# Side-chain swaps in a minibinder against a YCII-related protein

The target is a YCII-related domain-containing protein. Its binding site combines a helical face, neighbouring strands and the loops around them, and the binder is a helical miniprotein of 90 residues.

Target sequence: MRVMVFVKATGESEKGTLPSAELLEAMGKFNEELVQAGILRDAAGLKPTSQGKRIAFDGTGRTVIDGPFVATSELVAGFWIWEVKNMDEAVAWVKRCPNPMPGPSEIEIRPFYEMSDFQ

Starting binder sequence: GKILSEEELDKKLDEIVDKMNDEDLEKVIKQMKEFGLDIDEYEEELRNHPAFRKYFVKEFFKLLGSEDFEKRKKKLQESFKFLFGLYFNV

The predicted pose of the binder on its target:
């Protein structure tokens, strides 16, 4: 099954706080483990929401809303896409991940829709 | 024997990168591009951020010694995109 794995934003990531050398090395090693296990399909970090836009839809209306947005655990700082057997495997891998932020943070796992879901 | 453990190789690469001057770094950046890495967006961080430089230069040297070069090159390119975007893009 494919899962989206969100690195949730924090106040620090929205400000562009730099990681330590130790954090970069730990996250790089974790990514290498994902590659070696054949799980990793895609990965990217995202720019802060100050460089983002939203488009609000209401009937025929299309309103552009400039960032920044409220920096909470609801925003995304980065992502992976993994191919795993099931959600339990994805959870087990996330538990092995170093904390990607200098303080408390969250990683969210969400399955993709697959064609079999639309039978 | 002659083949270093991953930890021994990592320590050796740490020493090499720590001794690099600016001219050495510019040669490595040129080499990265010659091997097909798209790093134009990341050059400033390679020059100005020792932690970013150390990690990616070490990974590039490991890539050069790799038997599965094209697969590892693709993964290194994705690591640039992920780690840069997550930590360095202000």
């Amino acid at each position: 099954m494919r899962v989206m794995v969100f690195v949730k934003a924090t106040g620090e990531s929205e400000k562009g706080t730099l990681p330590s050398a130790e954090l970069l090395e730990a996250m790089g090693k974790f990514n290498e483990e994902l590659v070696q296990a054949g799980i990793l399909r895609d990965a990217a970090g995202l720019k802060p929401t100050s460089q983002g836009k939203r488009i609000a839809f209401d009937g025929t209306g299309r309103t552009v809303i400039d960032g920044p947005f409220v920096a909470t655990s609801e925003l995304v700082a980065g992502f992976w896409i993994w191919e795993v057997k099931n959600m339990d495997e994805a959870v087990a891998w996330v538990k092995r991940c170093p904390n990607p932020m200098p303080g408390p943070s969250e990683i969210e796992i969400r399955p993709f829709y697959e064609m079999s879901d639309f039978q | 024997g002659k083949i270093l453990s991953e930890e021994e190789l990592d320590k050796k690469l740490d020493e090499i990168v720590d001794k690099m001057n600016d001219e050495d770094l510019e040669k490595v950046i040129k080499q990265m591009k010659e091997f097909g890495l798209d790093i134009d967006e990341y050059e400033e961080e390679l020059r100005n951020h020792p932690a970013f430089r150390k990690y990616f230069v070490k990974e590039f040297f490991k890539l050069l010694g790799s038997e599965d070069f094209e697969k590892r090159k693709k993964k290194l390119q994705e690591s640039f995109k992920f780690l840069f975007g997550l930590y360095f893009n202000v």

In the starting complex, binder helix 4 lies against target A21, E25 and G28. Binder helix 5 runs from target E32 and V35 past the strand residues D42 to G45, ending near target P19, L23 and P100.

All structures and outcomes described here come from computation, and none has been measured. Each mutant is compared with the template, meaning the best design up to that point, and its swaps carry forward only where stated.

## Helix 4 and the end of helix 5

With A51W/Y87G/N89D, the binder is predicted to hold the target far less firmly. In the template, binder A51 touches target A21, and binder N89 rests against target K47. Binder Y87 sits among target P19, L23, L24 and P100 and forms a hydrogen bond to the P100 backbone. The mutant cannot be placed reliably on the target. Loss of the tyrosine ring is a plausible cause, especially as glycine also destabilises helices, but its effect cannot be separated from those of the other swaps.

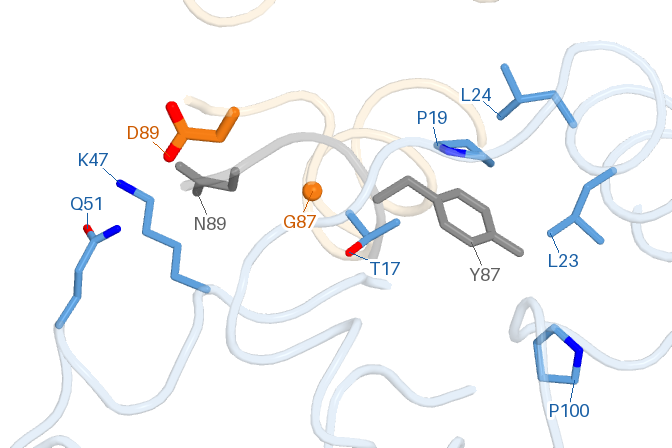
Y87G/N89D overlaid on the template near target P19, L23, L24, K47 and P100, with old side chains gray, new ones orange and target residues blue. In every panel, a dashed line is a polar contact in that particular model; the text goes by what most predictions agree on, which may be fewer bonds.

Y55T pushes predicted binding sharply downward. Binder Y55, on helix 4, lies over target E25 and G28, whereas the threonine mutant has no dependable bound arrangement. A glycine such as target G28 leaves a shallow depression on a helix that an aromatic ring can cover. Threonine is probably too short to do so, and its branched side chain is also less suited to a helix.

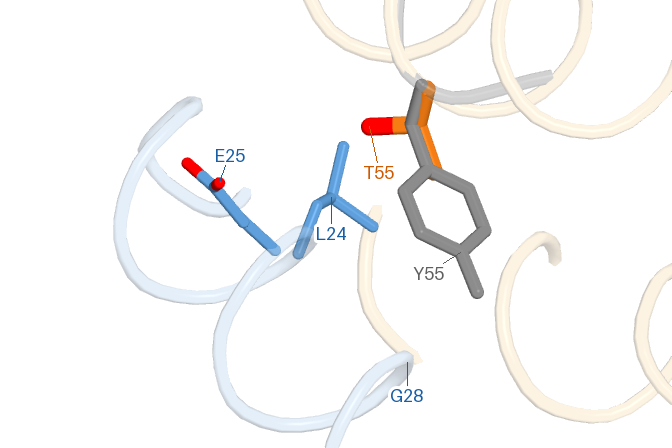
Y55T overlaid on the template beside target L24, E25 and G28.

The expectation is that G85A weakens binding. Binder G85, in helix 5, only grazes target G45 and L46, and the placement of the alanine mutant is uncertain. Although alanine usually stabilises a helix, there may be no room for even a methyl group where this helix passes the target strand.

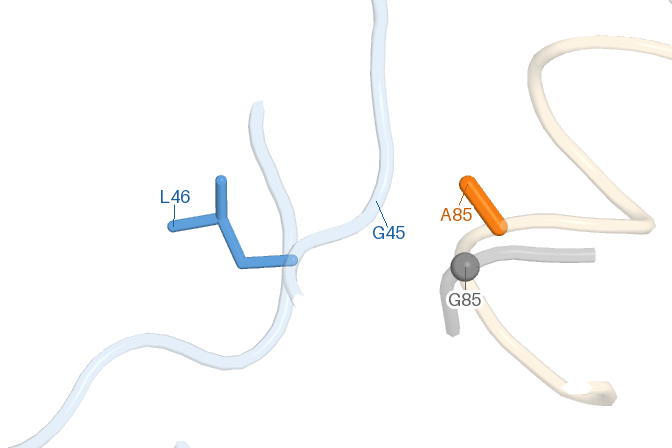
G85A beside target G45 and L46.

## Helices 4 and 5 along the target's helical face

If we introduce S79D, we see tighter predicted binding. Binder S79, in helix 5, has no consistent partner, whereas the aspartate forms a hydrogen bond to target N31. Nearby, binder K75 gains contact with target N31 and a hydrogen bond to the target G28 backbone, and binder F82 reaches target F79. A short carboxylate is a good acceptor for an asparagine amide, and this pairing may seat the whole helix more closely. The mutant becomes the template.

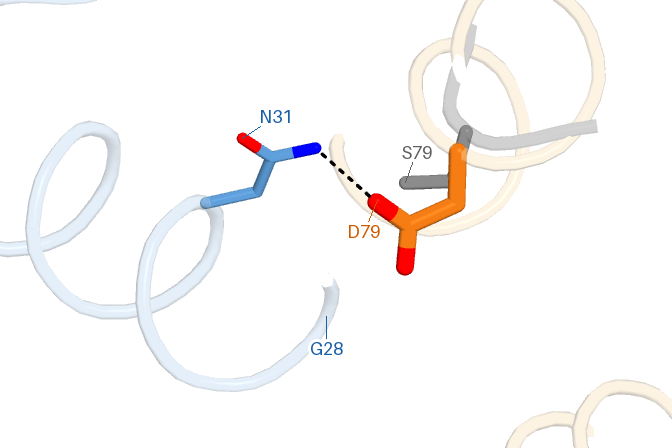
S79D beside target G28 and N31.

In the modelled complex, K71Q is a roughly affinity-neutral change. Lysine and glutamine at this helix 5 position both lean on target V35. The contact probably uses the methylene groups that they share, with little need for the charge. The template keeps its lysine.

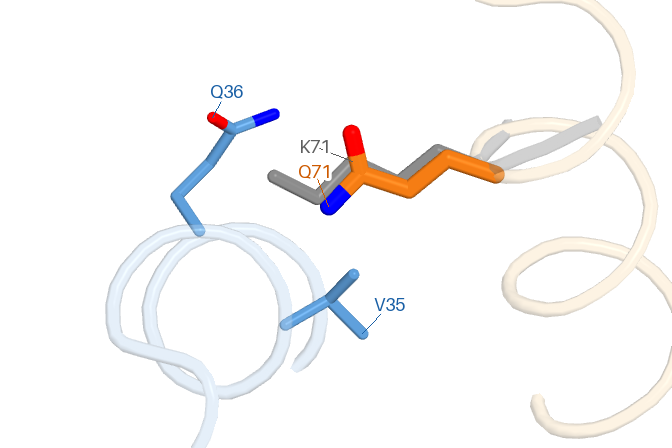
K71Q beside target V35 and Q36.

With K74R, the binder is predicted to hold the target about as firmly. Neither side chain at this helix 5 position makes a lasting contact with the target in this template. The swap also preserves the positive charge, so little changes at the interface, and it is not adopted.

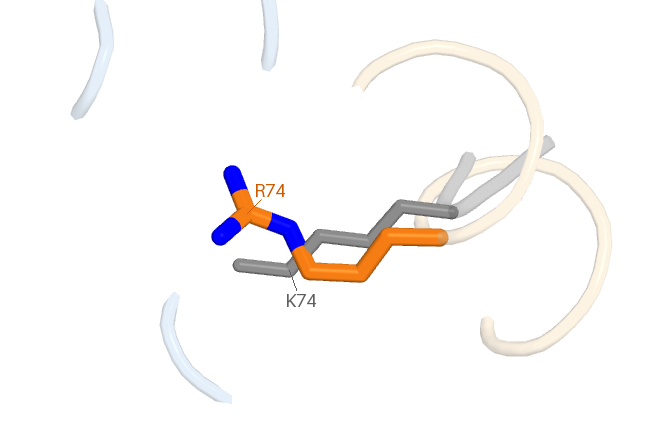
K74R, with no target residue near enough to be drawn.

R72Y leaves predicted binding essentially where it is. Binder R72, in helix 5, forms a salt bridge with target E32, and the tyrosine replaces it with a hydrogen bond to target Q36. Binder F88 also loses contact with target L24. One polar interaction appears to compensate for the other, and the template is unchanged.

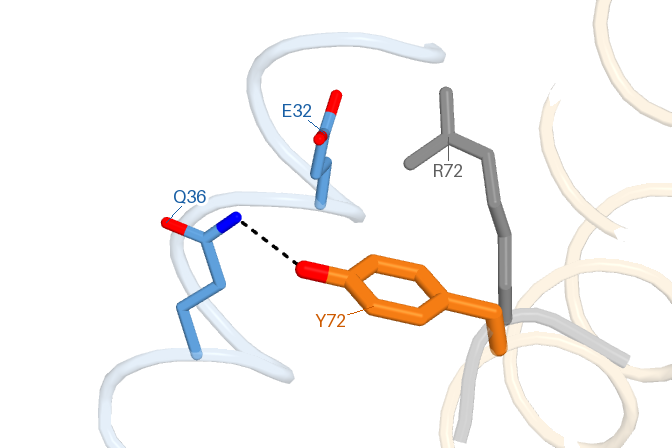
R72Y beside target E32 and Q36.

The expectation is that A51V strengthens binding. Both residues at this helix 4 position touch target A21, but valine offers more nonpolar surface and may fill the space there better. Elsewhere, binder E78 gains contact with target D42 and binder K81 with target A43, while binder Y87 loses contact with target L24. These shifts suggest a small adjustment in how the binder sits. A51V joins S79D in the template.

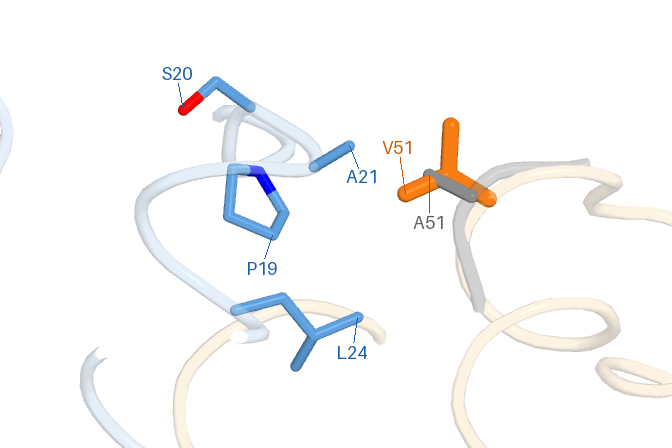
A51V beside target P19, S20, A21 and L24.

If we introduce R72K/L83K/L86H, we see much looser predicted binding. In the template, binder R72 pairs with target E32, binder L83 meets target L24, and binder L86 nestles against target V7 and A77. No trustworthy complex emerges for the mutant. The arginine swap preserves charge, and tyrosine is tolerated there, so suspicion falls on placing charged or polar groups at the leucines' hydrophobic contacts. Neither leucine swap is tested alone, however.

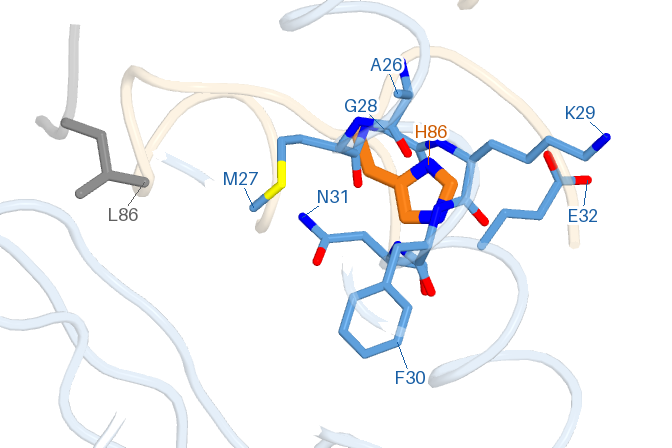
L86H overlaid on the template, with target residues A26 to E32 drawn.

For the binder in complex with the target, K71H is computed to be about affinity-neutral. Histidine keeps the lysine's contact with target V35. Binder F52 gains contacts with target P19 and L24, and binder E59 is no longer close to the like charge of target E32, but binder N89 loses a hydrogen bond to the target L46 backbone. These changes may offset one another, and the swap is not kept.

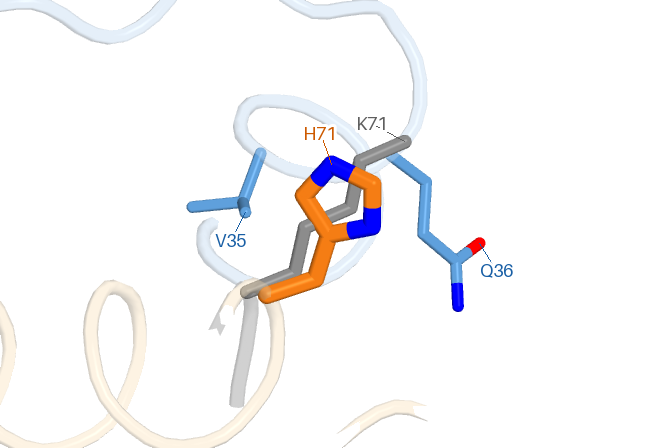
K71H beside target V35 and Q36.

With Y55W, the binder is predicted to hold the target far less firmly. Binder Y55 covers target L24, E25 and G28 in the current template, and the tryptophan mutant has no well-defined position on the target. Aromatic character alone therefore seems insufficient. Together with the threonine result, this suggests a space that fits tyrosine closely and cannot accommodate the bulkier indole.

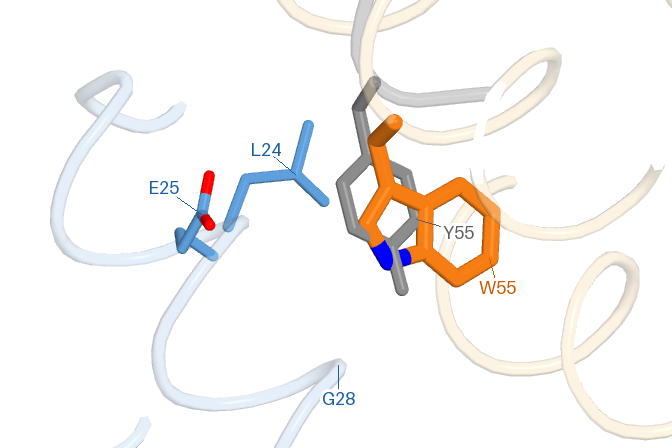
Y55W beside target L24, E25 and G28.

Y55E/K58M/L83M pushes predicted binding steeply downward. The swaps remove the binder's ring from target L24, E25 and G28, eliminate the salt bridge from binder K58 to target E25, and alter the contact of binder L83 with target L24. The new contacts cannot be assigned with confidence. Adding a carboxylate near target E25 while removing a positive charge is probably unfavourable, although no single swap can be blamed.

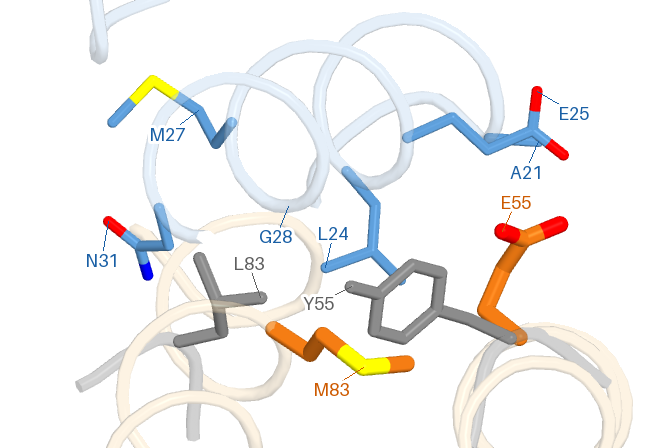
Y55E/L83M overlaid on the template near target L24, E25, M27 and G28.

## Helix 5 between the target's helix and strand

The expectation is that K75F leaves binding about unchanged. Binder K75 lies along target N31, E32 and V35 and donates a hydrogen bond to the target G28 backbone. Phenylalanine gives up that bond but lays its ring across the same residues, while binder Y55 loses contact with target G28. The added nonpolar contact seems to balance these losses, and the template stays as it is.

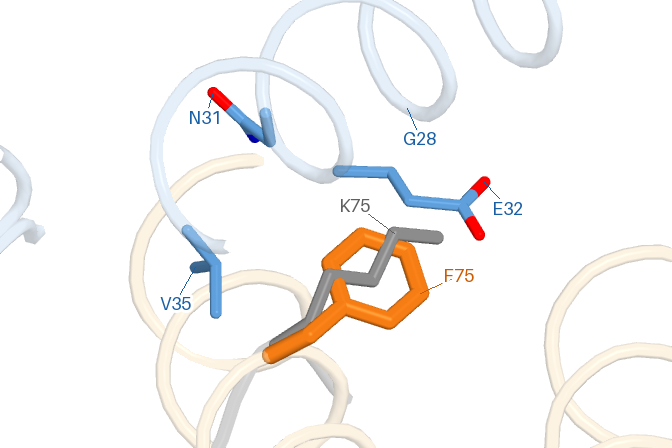
K75F beside target G28, N31, E32 and V35.

If we introduce E78L, we see tighter predicted binding. Binder E78 touches target L40 and D42 and forms a hydrogen bond to the target A43 backbone, but its negative charge sits close to that of target D42. Leucine retains the contacts with target L40 and D42 without the charge. Relief of repulsion, together with a better nonpolar match for target L40, probably outweighs the lost hydrogen bond. The template now carries A51V/E78L/S79D.

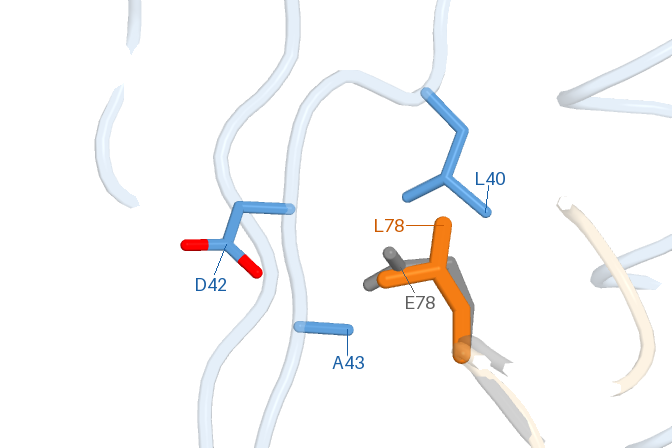
E78L beside target L40, D42 and A43.

In the modelled complex, R72Y/K74R/K75F is an affinity-enhancing change. Binder Y72 rests against target E32 in place of the arginine's salt bridge. Binder K74, which in this template forms a hydrogen bond to the target L40 backbone, gives way to an arginine that bonds to the backbones of both target L40 and R41. Either side chain sits near the like charge of target R41. Binder F75 covers target G28, N31, E32 and V35 without the lysine's hydrogen bond. In addition, binder K71 gains contact with target Q36, and binder Y55 loses contact with target G28.

Each of these swaps is about neutral alone on an earlier template. The gain may reflect cooperation among them or the changed background, which now includes binder L78, so it cannot be credited to any one swap. All three enter the template.

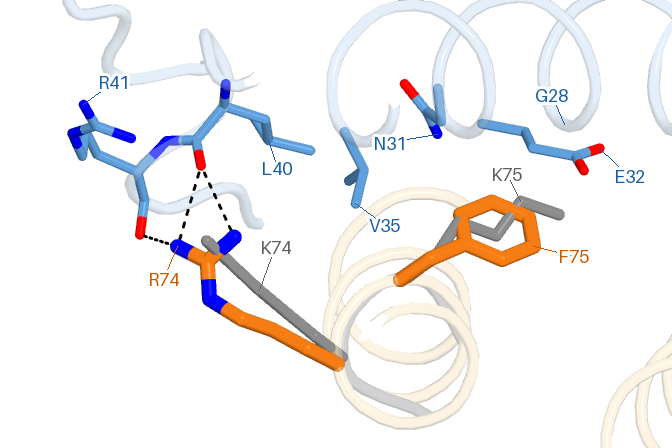
K74R/K75F beside target G28, N31, E32, V35, L40 and R41.

With D79F, the binder is predicted to hold the target far less firmly. Binder D79 forms a hydrogen bond to target N31, whereas the phenylalanine spreads over target N31, E32 and V35. Binder V51 and Y55 gain contacts with target L24 and G28, respectively, and binder D10 is no longer near target E25, but binder K71 parts from target V35 and Q36. Aspartate outperforms both serine and phenylalanine here, which suggests that the specific polar pairing matters more than the area covered.

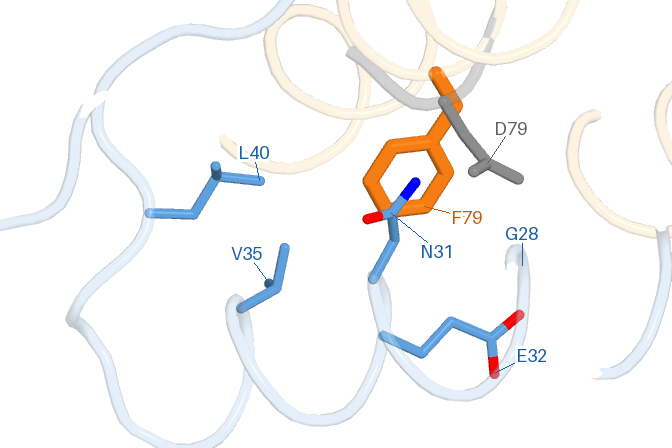
D79F beside target G28, N31, E32, V35 and L40.

## Helices 1 and 2

D10S moves predicted binding in neither direction appreciably. Binder D10, on helix 1, lies near the like charge of target E25, and serine makes no persistent contact. Removing this apparent repulsion brings no clear benefit, perhaps because water screens charges at the rim of the interface. The template keeps its aspartate.

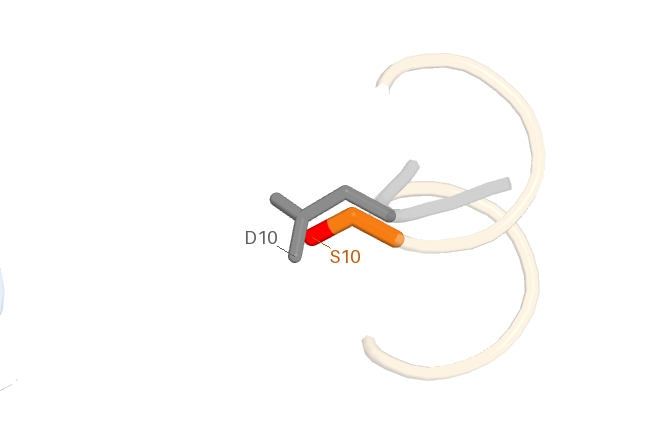
D10S, with no target residue near enough to be drawn.

The expectation is that K27E leaves binding about unchanged. Neither lysine nor glutamate at this position on binder helix 2 engages the target consistently, which probably explains why a full charge reversal is tolerated. The swap is not carried forward.

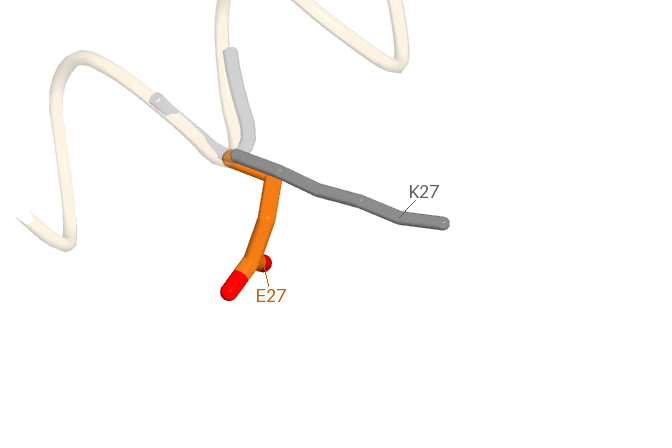
K27E, with no target residue near enough to be drawn.

## The whole interface

The best design carries A51V/R72Y/K74R/K75F/E78L/S79D. It is predicted to bind far better than the starting design, and its interface is modelled with confidence.

Final binder sequence: GKILSEEELDKKLDEIVDKMNDEDLEKVIKQMKEFGLDIDEYEEELRNHPVFRKYFVKEFFKLLGSEDFEKYKRFLQLDFKFLFGLYFNV

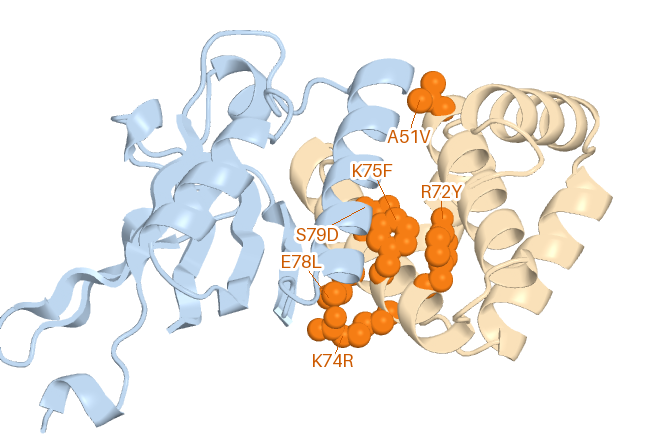
The final complex, with the target pale blue, the binder pale orange and side chains that differ from the start shown as orange spheres.

The predictions favor a binder whose helix 5 presents a largely hydrophobic face. Binder F82 sits among target V7, M27, A43, A44, F79 and W80, flanked by binder L83, L86 and Y87, while binder K81 pairs with target D42. Support for these positions comes from modelled contacts and, for the leucines and tyrosine, from combined swaps. Single swaps favor leucine at binder position 78 beside target L40 and D42, aspartate at binder position 79 facing target N31, and glycine at binder position 85. Binder Y72, R74 and F75 are favored as a group, with the rings on the target's helical face and the arginine reaching its backbone. On binder helix 4, the preferred residues are valine at position 51 and tyrosine at position 55. Binder positions 10, 27 and 71 tolerate the alternatives tried.

The predictions argue against replacing binder Y55 with threonine or tryptophan, enlarging binder G85, placing a bulky ring at binder position 79, or leaving a negative charge next to target D42. Less directly, they also disfavor polar replacements for binder L83 and L86 and removal of the ring of binder Y87.